The target is a bacterial NIF system FeS cluster assembly NifU N-terminal domain-containing protein.

Target sequence: MKELEKLYSKKAIEYANYPRNIGRMNDPDGGAAIKGLCGDTMEIYFILDDGRVSDIKFFTDGCGATLACGSSATELAKGKTIDEMLTISPKDVLNDLGKIPEPHIHCAILSVMTVHKAVAYYLLKKNAG

Starting minibinder sequence: RRRARRKFSARTRRRLLKIFRNYADFFGDDDSARFYRNFEDILSDPSDSYTVDDFMDAVVDYTDTDEGNQAARFVRLMLIVMVLLALSKD

Structure prediction before any mutation:
Amino acid sequence: MKELEKLYSKKAIEYANYPRNIGRMNDPDGGAAIKGLCGDTMEIYFILDDGRVSDIKFFTDGCGATLACGSSATELAKGKTIDEMLTISPKDVLNDLGKIPEPHIHCAILSVMTVHKAVAYYLLKKNAG
Amino acid sequence: RRRARRKFSARTRRRLLKIFRNYADFFGDDDSARFYRNFEDILSDPSDSYTVDDFMDAVVDYTDTDEGNQAARFVRLMLIVMVLLALSKD
Repeated sequence: MKELEKLYSKKAIEYANYPRNIGRMNDPDGGAAIKGLCGDTMEIYFILDDGRVSDIKFFTDGCGATLACGSSATELAKGKTIDEMLTISPKDVLNDLGKIPEPHIHCAILSVMTVHKAVAYYLLKKNAG
Repeated sequence: RRRARRKFSARTRRRLLKIFRNYADFFGDDDSARFYRNFEDILSDPSDSYTVDDFMDAVVDYTDTDEGNQAARFVRLMLIVMVLLALSKD
């Protein structure tokens, strides 16, 4: 995979091939889906225990960079409070992964926006009663 | 029908400021970073003249003039998060 390593870090390749937290949930505390710029859909679902993420999953119909970004965003969200999840940024995902091709940087934005949308839906549902 | 008069709570304002700062930092020095910094200025002003609906209209107007631009599409997605946070009441 010599040519992939010119464009992707080893961590990004590992997450693309062996995604972390892939799957869906029944009855999550928060969940959302966003269809991104390239047509990929990112779904994120989480459960809170004592105010912190105890389980989180993502699903995507994308490949490569989208799988890597979803893995990174959900790994960063583990153990976080609601406010801490809102501080996760696309820069945090890119720094965690190291290197992905520039045309795929929008996958980091997509992943983080889906986390933030899932948090917002949780807060809306919780406060509506 | 336009929903007027919904103000940002202090907690929602803080949450949105953090998000917009992170996105401004992500885009760096390009024109989209300036766009996010302008929203920081609006959210930092406690004036009653800025409602959630006024803010949403300004963002939609910006994204409509810049159709096809990747940053504008992500501003639109960010708008969804802002509306949801404002409606959640903290």

All structures and effects described here come from computational prediction, not from measurement.

The first candidate, a binder with Phe26Tyr, Val75Glu and Ala86Phe, is predicted to underperform the starting design. Phe26, on the binder's first helix, originally lies against target Pro90, Lys91, Leu94, Ile105 and Ile109, while the other two positions, on the fourth helix, make no stable contact. A hydroxyl may suit this largely nonpolar patch poorly, but the candidate cannot be placed reliably on the target, and the cause is unresolved.

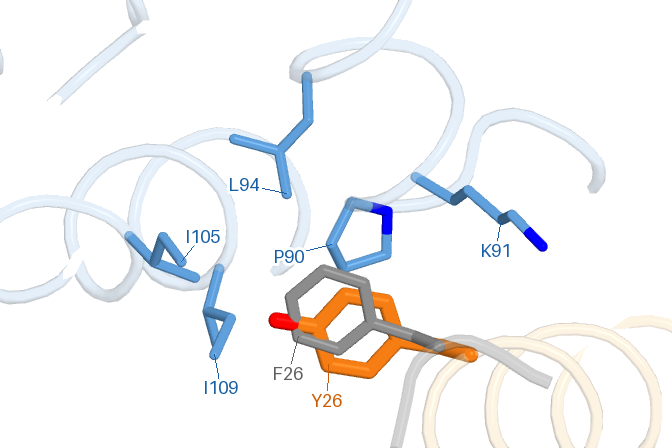
Phe26Tyr beside target Pro90, Lys91, Leu94, Ile105 and Ile109, with the old side chain gray, the new one orange and target residues blue. Dashes in these pictures mark polar contacts in a single prediction; only those that persist from model to model count as bonds in the text.

When Ile19Leu and Ala86Phe are introduced into the working design, still the starting sequence, predicted binding is essentially unchanged. Leu19 rests on target Leu86 and His116, which isoleucine only grazed, and the binder's Phe86 reaches target Ala120 and Leu123. However, the binder shifts, losing the salt bridge from its Arg11 to target Asp83 and some contact with target Ile105 and Ile109. Gains and losses may cancel, and neither substitution is kept.

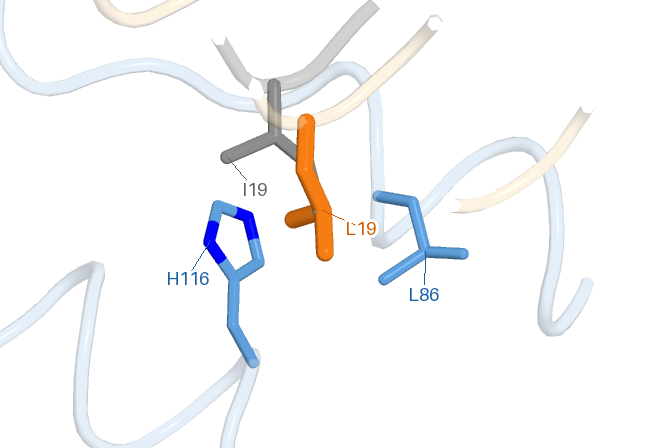
Ile19Leu with target Leu86 and His116.

Phe26Tyr with Val60Arg, compared with the working design, is predicted to reduce affinity for the target. Val60, on the binder's third helix, has no lasting target contact, and the candidate has no dependable bound arrangement. A second setback involving Tyr26 suggests that the patch around target Pro90 prefers phenylalanine, although tyrosine is not tested alone.

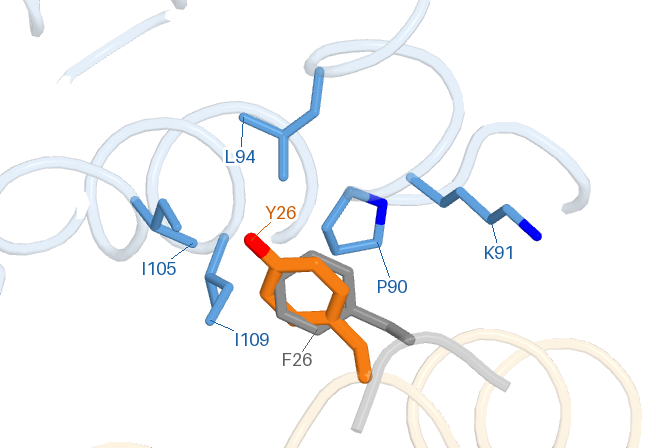
Phe26Tyr with target Pro90, Lys91, Leu94, Ile105 and Ile109.

Once Leu85Val and Leu87Met are made, the binder is expected to grip the target more loosely than the working design does. Near the end of the fourth helix, Leu85 meets target Ala120 and Leu87 brushes target Leu124. Valine is shorter and less favorable in helices, which could matter here, but the new contacts are too uncertain to read.

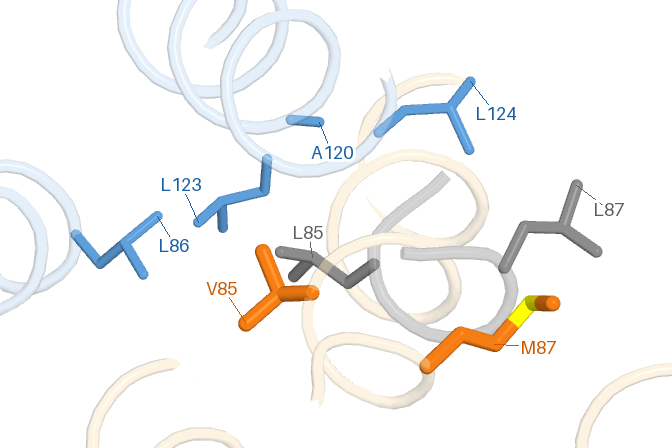
Leu85Val and Leu87Met near target Leu86, Ala120, Leu123 and Leu124.

Here Ile19Ser, Phe26Ile, Phe74Asn and Met78Ile together lower predicted binding. In the working design, Ile19 lightly contacts target Leu86 and His116, Phe26 covers the Pro90 patch, and Phe74 and Met78 meet target Ile109 and Met113, respectively. The candidate gives no trustworthy complex, plausibly because it strips hydrophobic surface from both contacting helices at once.

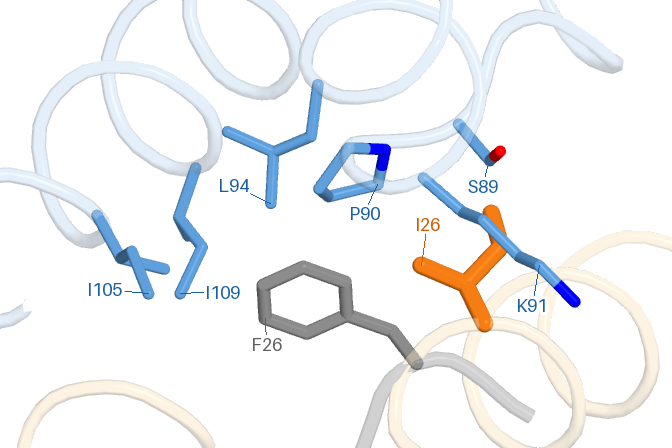
Phe26Ile, overlaid on the earlier design's pose, with target Pro90, Lys91, Leu94, Ile105 and Ile109.

The pair Phe74Gln and Leu79Phe is expected to strengthen the complex with the target. Gln74 keeps the contact with target Ile109, and position 79 has no stable partner before or after. Elsewhere, the binder's Leu77 gains target Leu37 and its Leu84 gains target Lys117, while its Tyr23 loses target Met113. The direct contacts do not explain the gain, which may reflect a resettling of the fourth helix. This candidate becomes the working design.

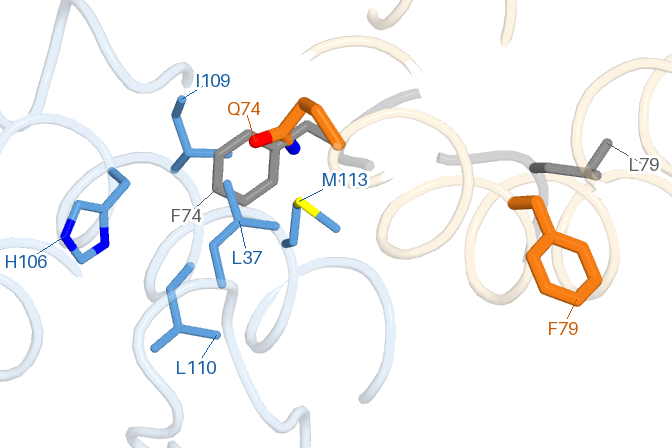
Phe74Gln and Leu79Phe near target Leu37, Ile109 and Met113.

The binder with Arg11Glu, Leu77Glu and Leu84Phe is predicted to underperform the working design by a wide margin. Arg11Glu puts like charges where a salt bridge to target Asp83 stood, and Leu77Glu puts a carboxylate where leucine met target Gly36 and Leu37. Leu84Phe enlarges a side chain lodged among target Lys117, Ala120, Tyr121 and Leu124. Any of these could be responsible, as no reliable complex emerges.

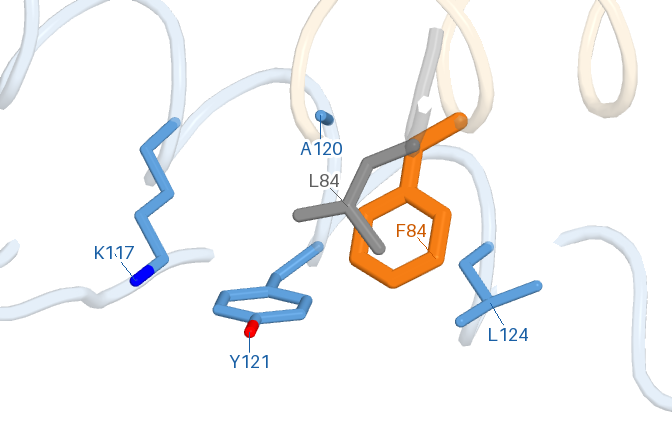
Leu84Phe with target Lys117, Ala120, Tyr121 and Leu124.

When Asp25Glu and Ile80Lys are introduced into the working design, predicted binding is greatly improved. Asp25 had no stable partner, whereas Glu25, one methylene longer, forms a salt bridge with target Lys91. Lys80 gives up isoleucine's contact with target Lys117. The binder's Tyr23 also gains target Ile109, and its Arg11 leaves target Asp83. The new ion pair is an attractive explanation, but the two substitutions are not separated. Both are carried forward.

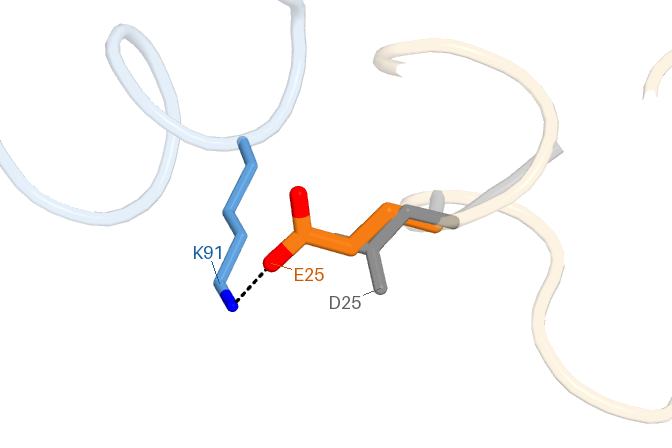
Asp25Glu with target Lys91.

The combination of Arg15Phe, Ile19Ser, Glu25Asp and Arg73Ile, compared with the working design, is predicted to reduce affinity sharply. It removes the arginine that pairs with target Asp83, shrinks the isoleucine resting on target Leu86 and shortens the glutamate that reaches target Lys91. Arg73 was only marginally in touch with target Leu37. The candidate's placement is uncertain, but weakened anchoring along the first helix is a reasonable inference.

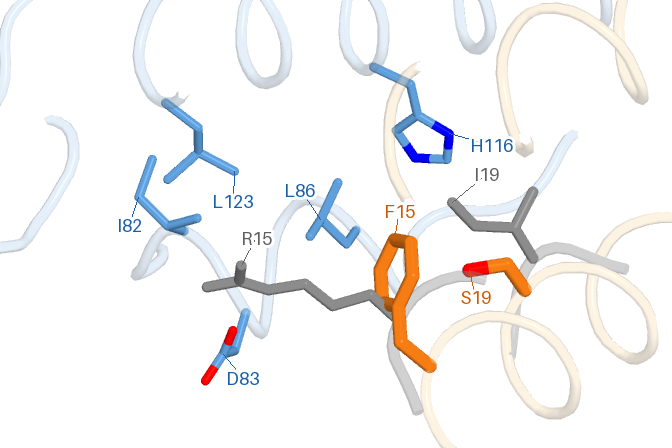
Arg15Phe and Ile19Ser near target Asp83, Leu86, His116 and Leu123.

Once Phe26Leu and Leu84His are made, the binder is expected to grip the target far more loosely than the working design does. Leu26 retains target Pro90 and Ile109 but no longer reaches Lys91, Leu94 or Ile105. His84 keeps target Lys117, Tyr121 and Leu124 but loses Ala120, and the binder's Ile19 parts from target Leu86. Leucine appears too small to replace the ring, and histidine may be too polar for its site.

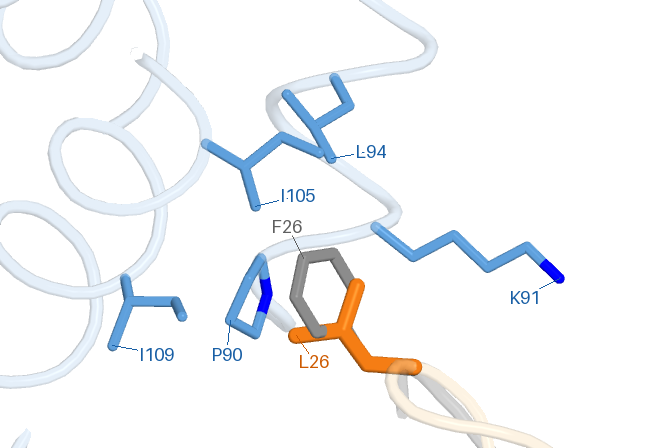
Phe26Leu with target Pro90, Lys91, Leu94, Ile105 and Ile109.

Here Glu25Tyr, Leu84Met and Leu87Ser lower predicted binding substantially. Tyrosine lacks the charge that paired with target Lys91, methionine is more flexible than the leucine beside target Ala120 and Tyr121, and serine replaces a leucine that skimmed target Leu124. Without a credible bound structure, these effects cannot be disentangled.

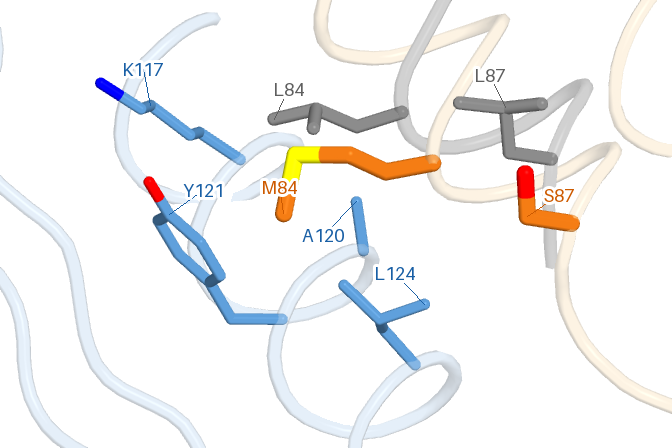
Leu84Met and Leu87Ser near target Lys117, Ala120, Tyr121 and Leu124.

The set Lys18Gln, Ile19Leu, Ala86Phe and Lys89Ala is expected to strengthen the complex. Lys18 hardly reached target Thr87, but Gln18 lies against it and target Leu86, while position 19 trades target Leu86 for His116. The binder's Phe86 spans target Leu86, His116, Val119, Ala120 and Leu123, a mostly nonpolar surface that alanine left unused. Where Lys89 only brushed target Asn127, Ala89 forms a backbone hydrogen bond to it and nestles against target Leu123 and Leu124. The binder shifts, and its Asn22 switches its hydrogen bond from the backbone of target Thr87 to that of Leu86. Since Ile19Leu with Ala86Phe was neutral earlier, any benefit from that pair probably depends on the surrounding substitutions. All four enter the working design.

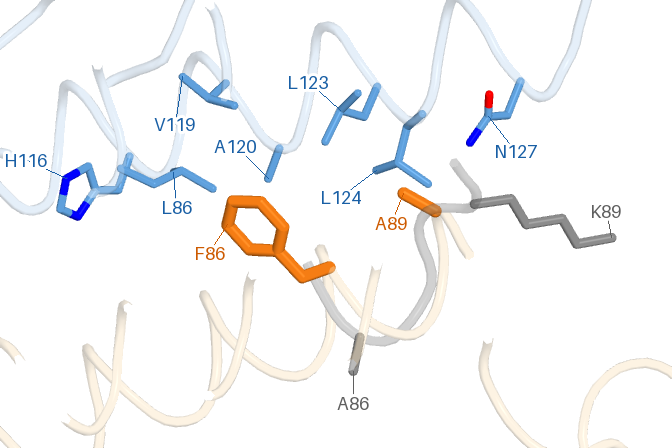
Ala86Phe and Lys89Ala with target Leu86, His116, Val119, Ala120, Leu123, Leu124 and Asn127.

The binder with Glu67Ser, Met82Ile and Ser88Arg is predicted to outbind the working design. Ile82 preserves methionine's contacts with target Met113 and His116 and adds Lys117. Arg88 lies along target Leu124, which serine scarcely reached, and the binder's Val75 gains target Leu37. Loop position 67 stays out of contact. Fuller packing along the fourth helix may account for the gain, and all three substitutions are retained.

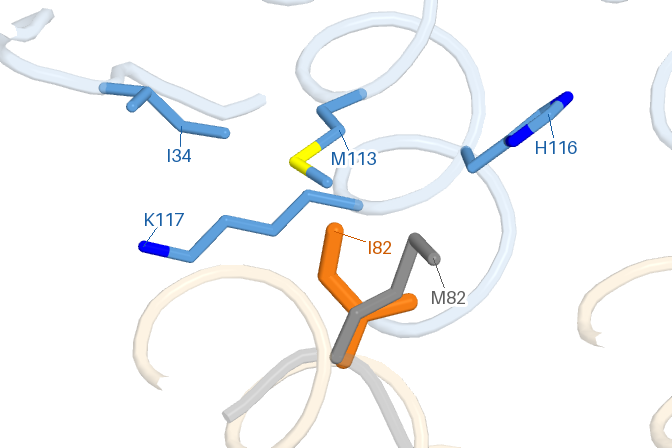
Met82Ile with target Ile34, Met113, His116 and Lys117.

When Arg11Gln, Thr65Gln and Val81Glu are introduced into the working design, predicted binding is essentially unchanged. None of these positions holds a stable target contact at this stage, and Glu81 makes only a glancing approach to target Lys117. An opposite charge nearby apparently adds little without a firm pairing. The substitutions are not adopted.

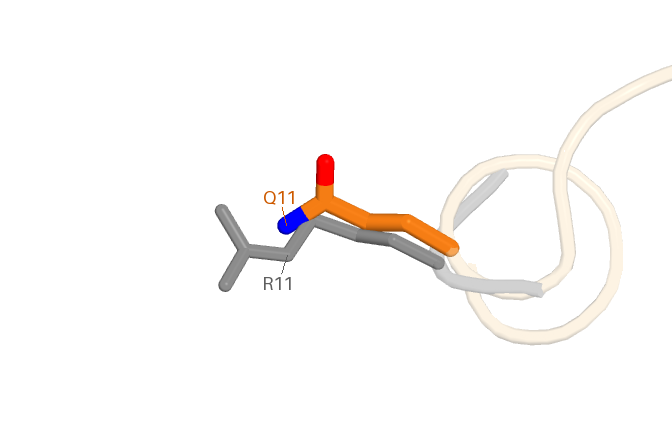
Arg11Gln, with no target residue close enough to draw.

Phe79Ile with Ala89Tyr and Asp90Ser, compared with the working design, is predicted to reduce affinity markedly. Ile79 still meets target Met113, as Phe79 had come to do, and position 90 remains free. Tyr89 keeps target Leu123 and Leu124, but hydrogen bonds to the backbone of target Ala120 in place of alanine's backbone bond to Asn127. The binder's Val75, Ile82 and Leu85 lose target Leu37, His116 and Leu124, respectively, despite new contacts with target Ile34 and Met113. The bulky tyrosine may unseat the helix, although the smaller residue at 79 could also contribute.

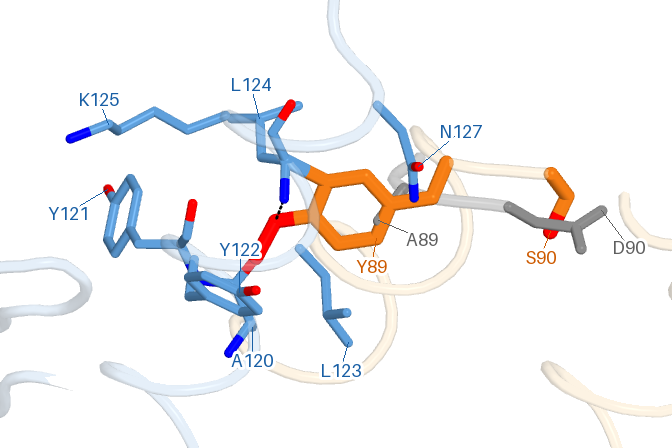
Ala89Tyr and Asp90Ser near target Ala120, Leu123, Leu124 and Asn127.

Once Arg11Gln and Gln70Arg are made, the binder is expected to grip the target about as tightly as the working design does. Neither position engages the target before or after, which is consistent with their tolerance of a change in charge. The working design stands.

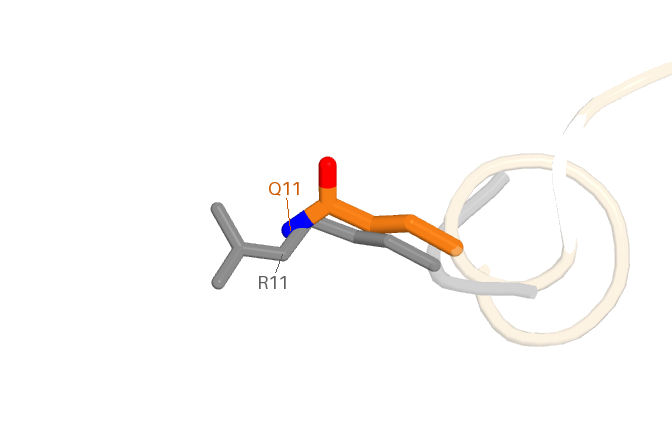
Arg11Gln, which has no target residue within drawing range.

Here Tyr23Met, Met78Asp, Ile82Tyr and Phe86Val lower predicted binding steeply. Tyr23, Met78 and Ile82 all converge on target Met113, and the binder's Phe86 covers the surface around target Val119 and Leu123. No dependable complex is obtained. Added charge at 78, extra bulk at 82 and the loss of rings at 23 and 86 could each disrupt this hydrophobic center.

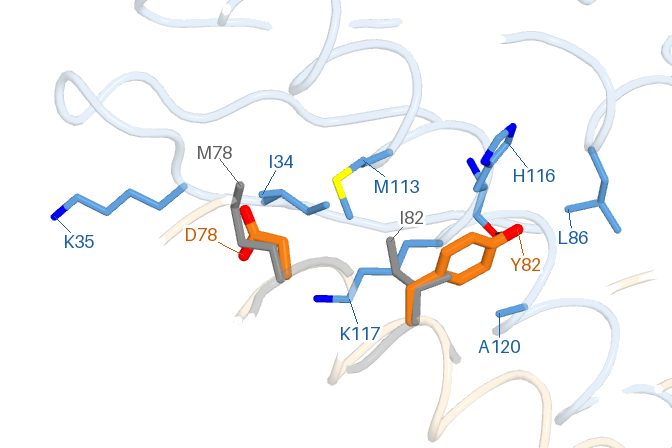
Ile82Tyr and Met78Asp near target Ile34, Met113, His116 and Lys117.

The best design overall is the candidate that added Glu67Ser, Met82Ile and Ser88Arg. Its interface is modelled with confidence, and it is predicted to bind far better than the starting design.

Final sequence: RRRARRKFSARTRRRLLQLFRNYAEFFGDDDSARFYRNFEDILSDPSDSYTVDDFMDAVVDYTDTDSGNQAARQVRLMFKVIVLLFLRAD

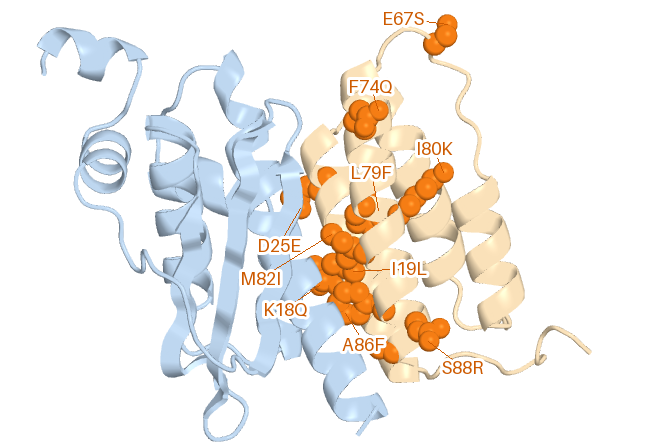
The final complex, with the target pale blue, the binder pale orange and side chains that differ from the start as orange spheres.

The predictions favor a largely hydrophobic interface carried by the binder's first and fourth helices. On the first, they favor Phe26 against target Pro90, Leu94 and Ile109, Tyr23 against Pro90 and Met113, and Leu19 against His116. Polar support comes from the binder's Arg15, paired with target Asp83, and its Asn22, bonded to the backbone of target Leu86 and Ile88. Glu25 accompanies a large gain, although its bridge to target Lys91 is not among the final contacts.

On the fourth helix, they favor nonpolar Val75, Met78, Phe79 and Ile82 across target Leu37, Ile109 and Met113. Further along, the binder's Leu85 and Phe86 cover the target from Lys117 to Leu124, with a long side chain at 88 and a small one at 89. Binder positions 11, 65, 70 and 81 appear tolerant in the final design. The predictions disfavor replacing Phe26 or Leu84, removing the charges at 15 and 25, placing acids at 77 or 78, and adding bulk at 82 or 89, with the caveat that each was tested only alongside other substitutions.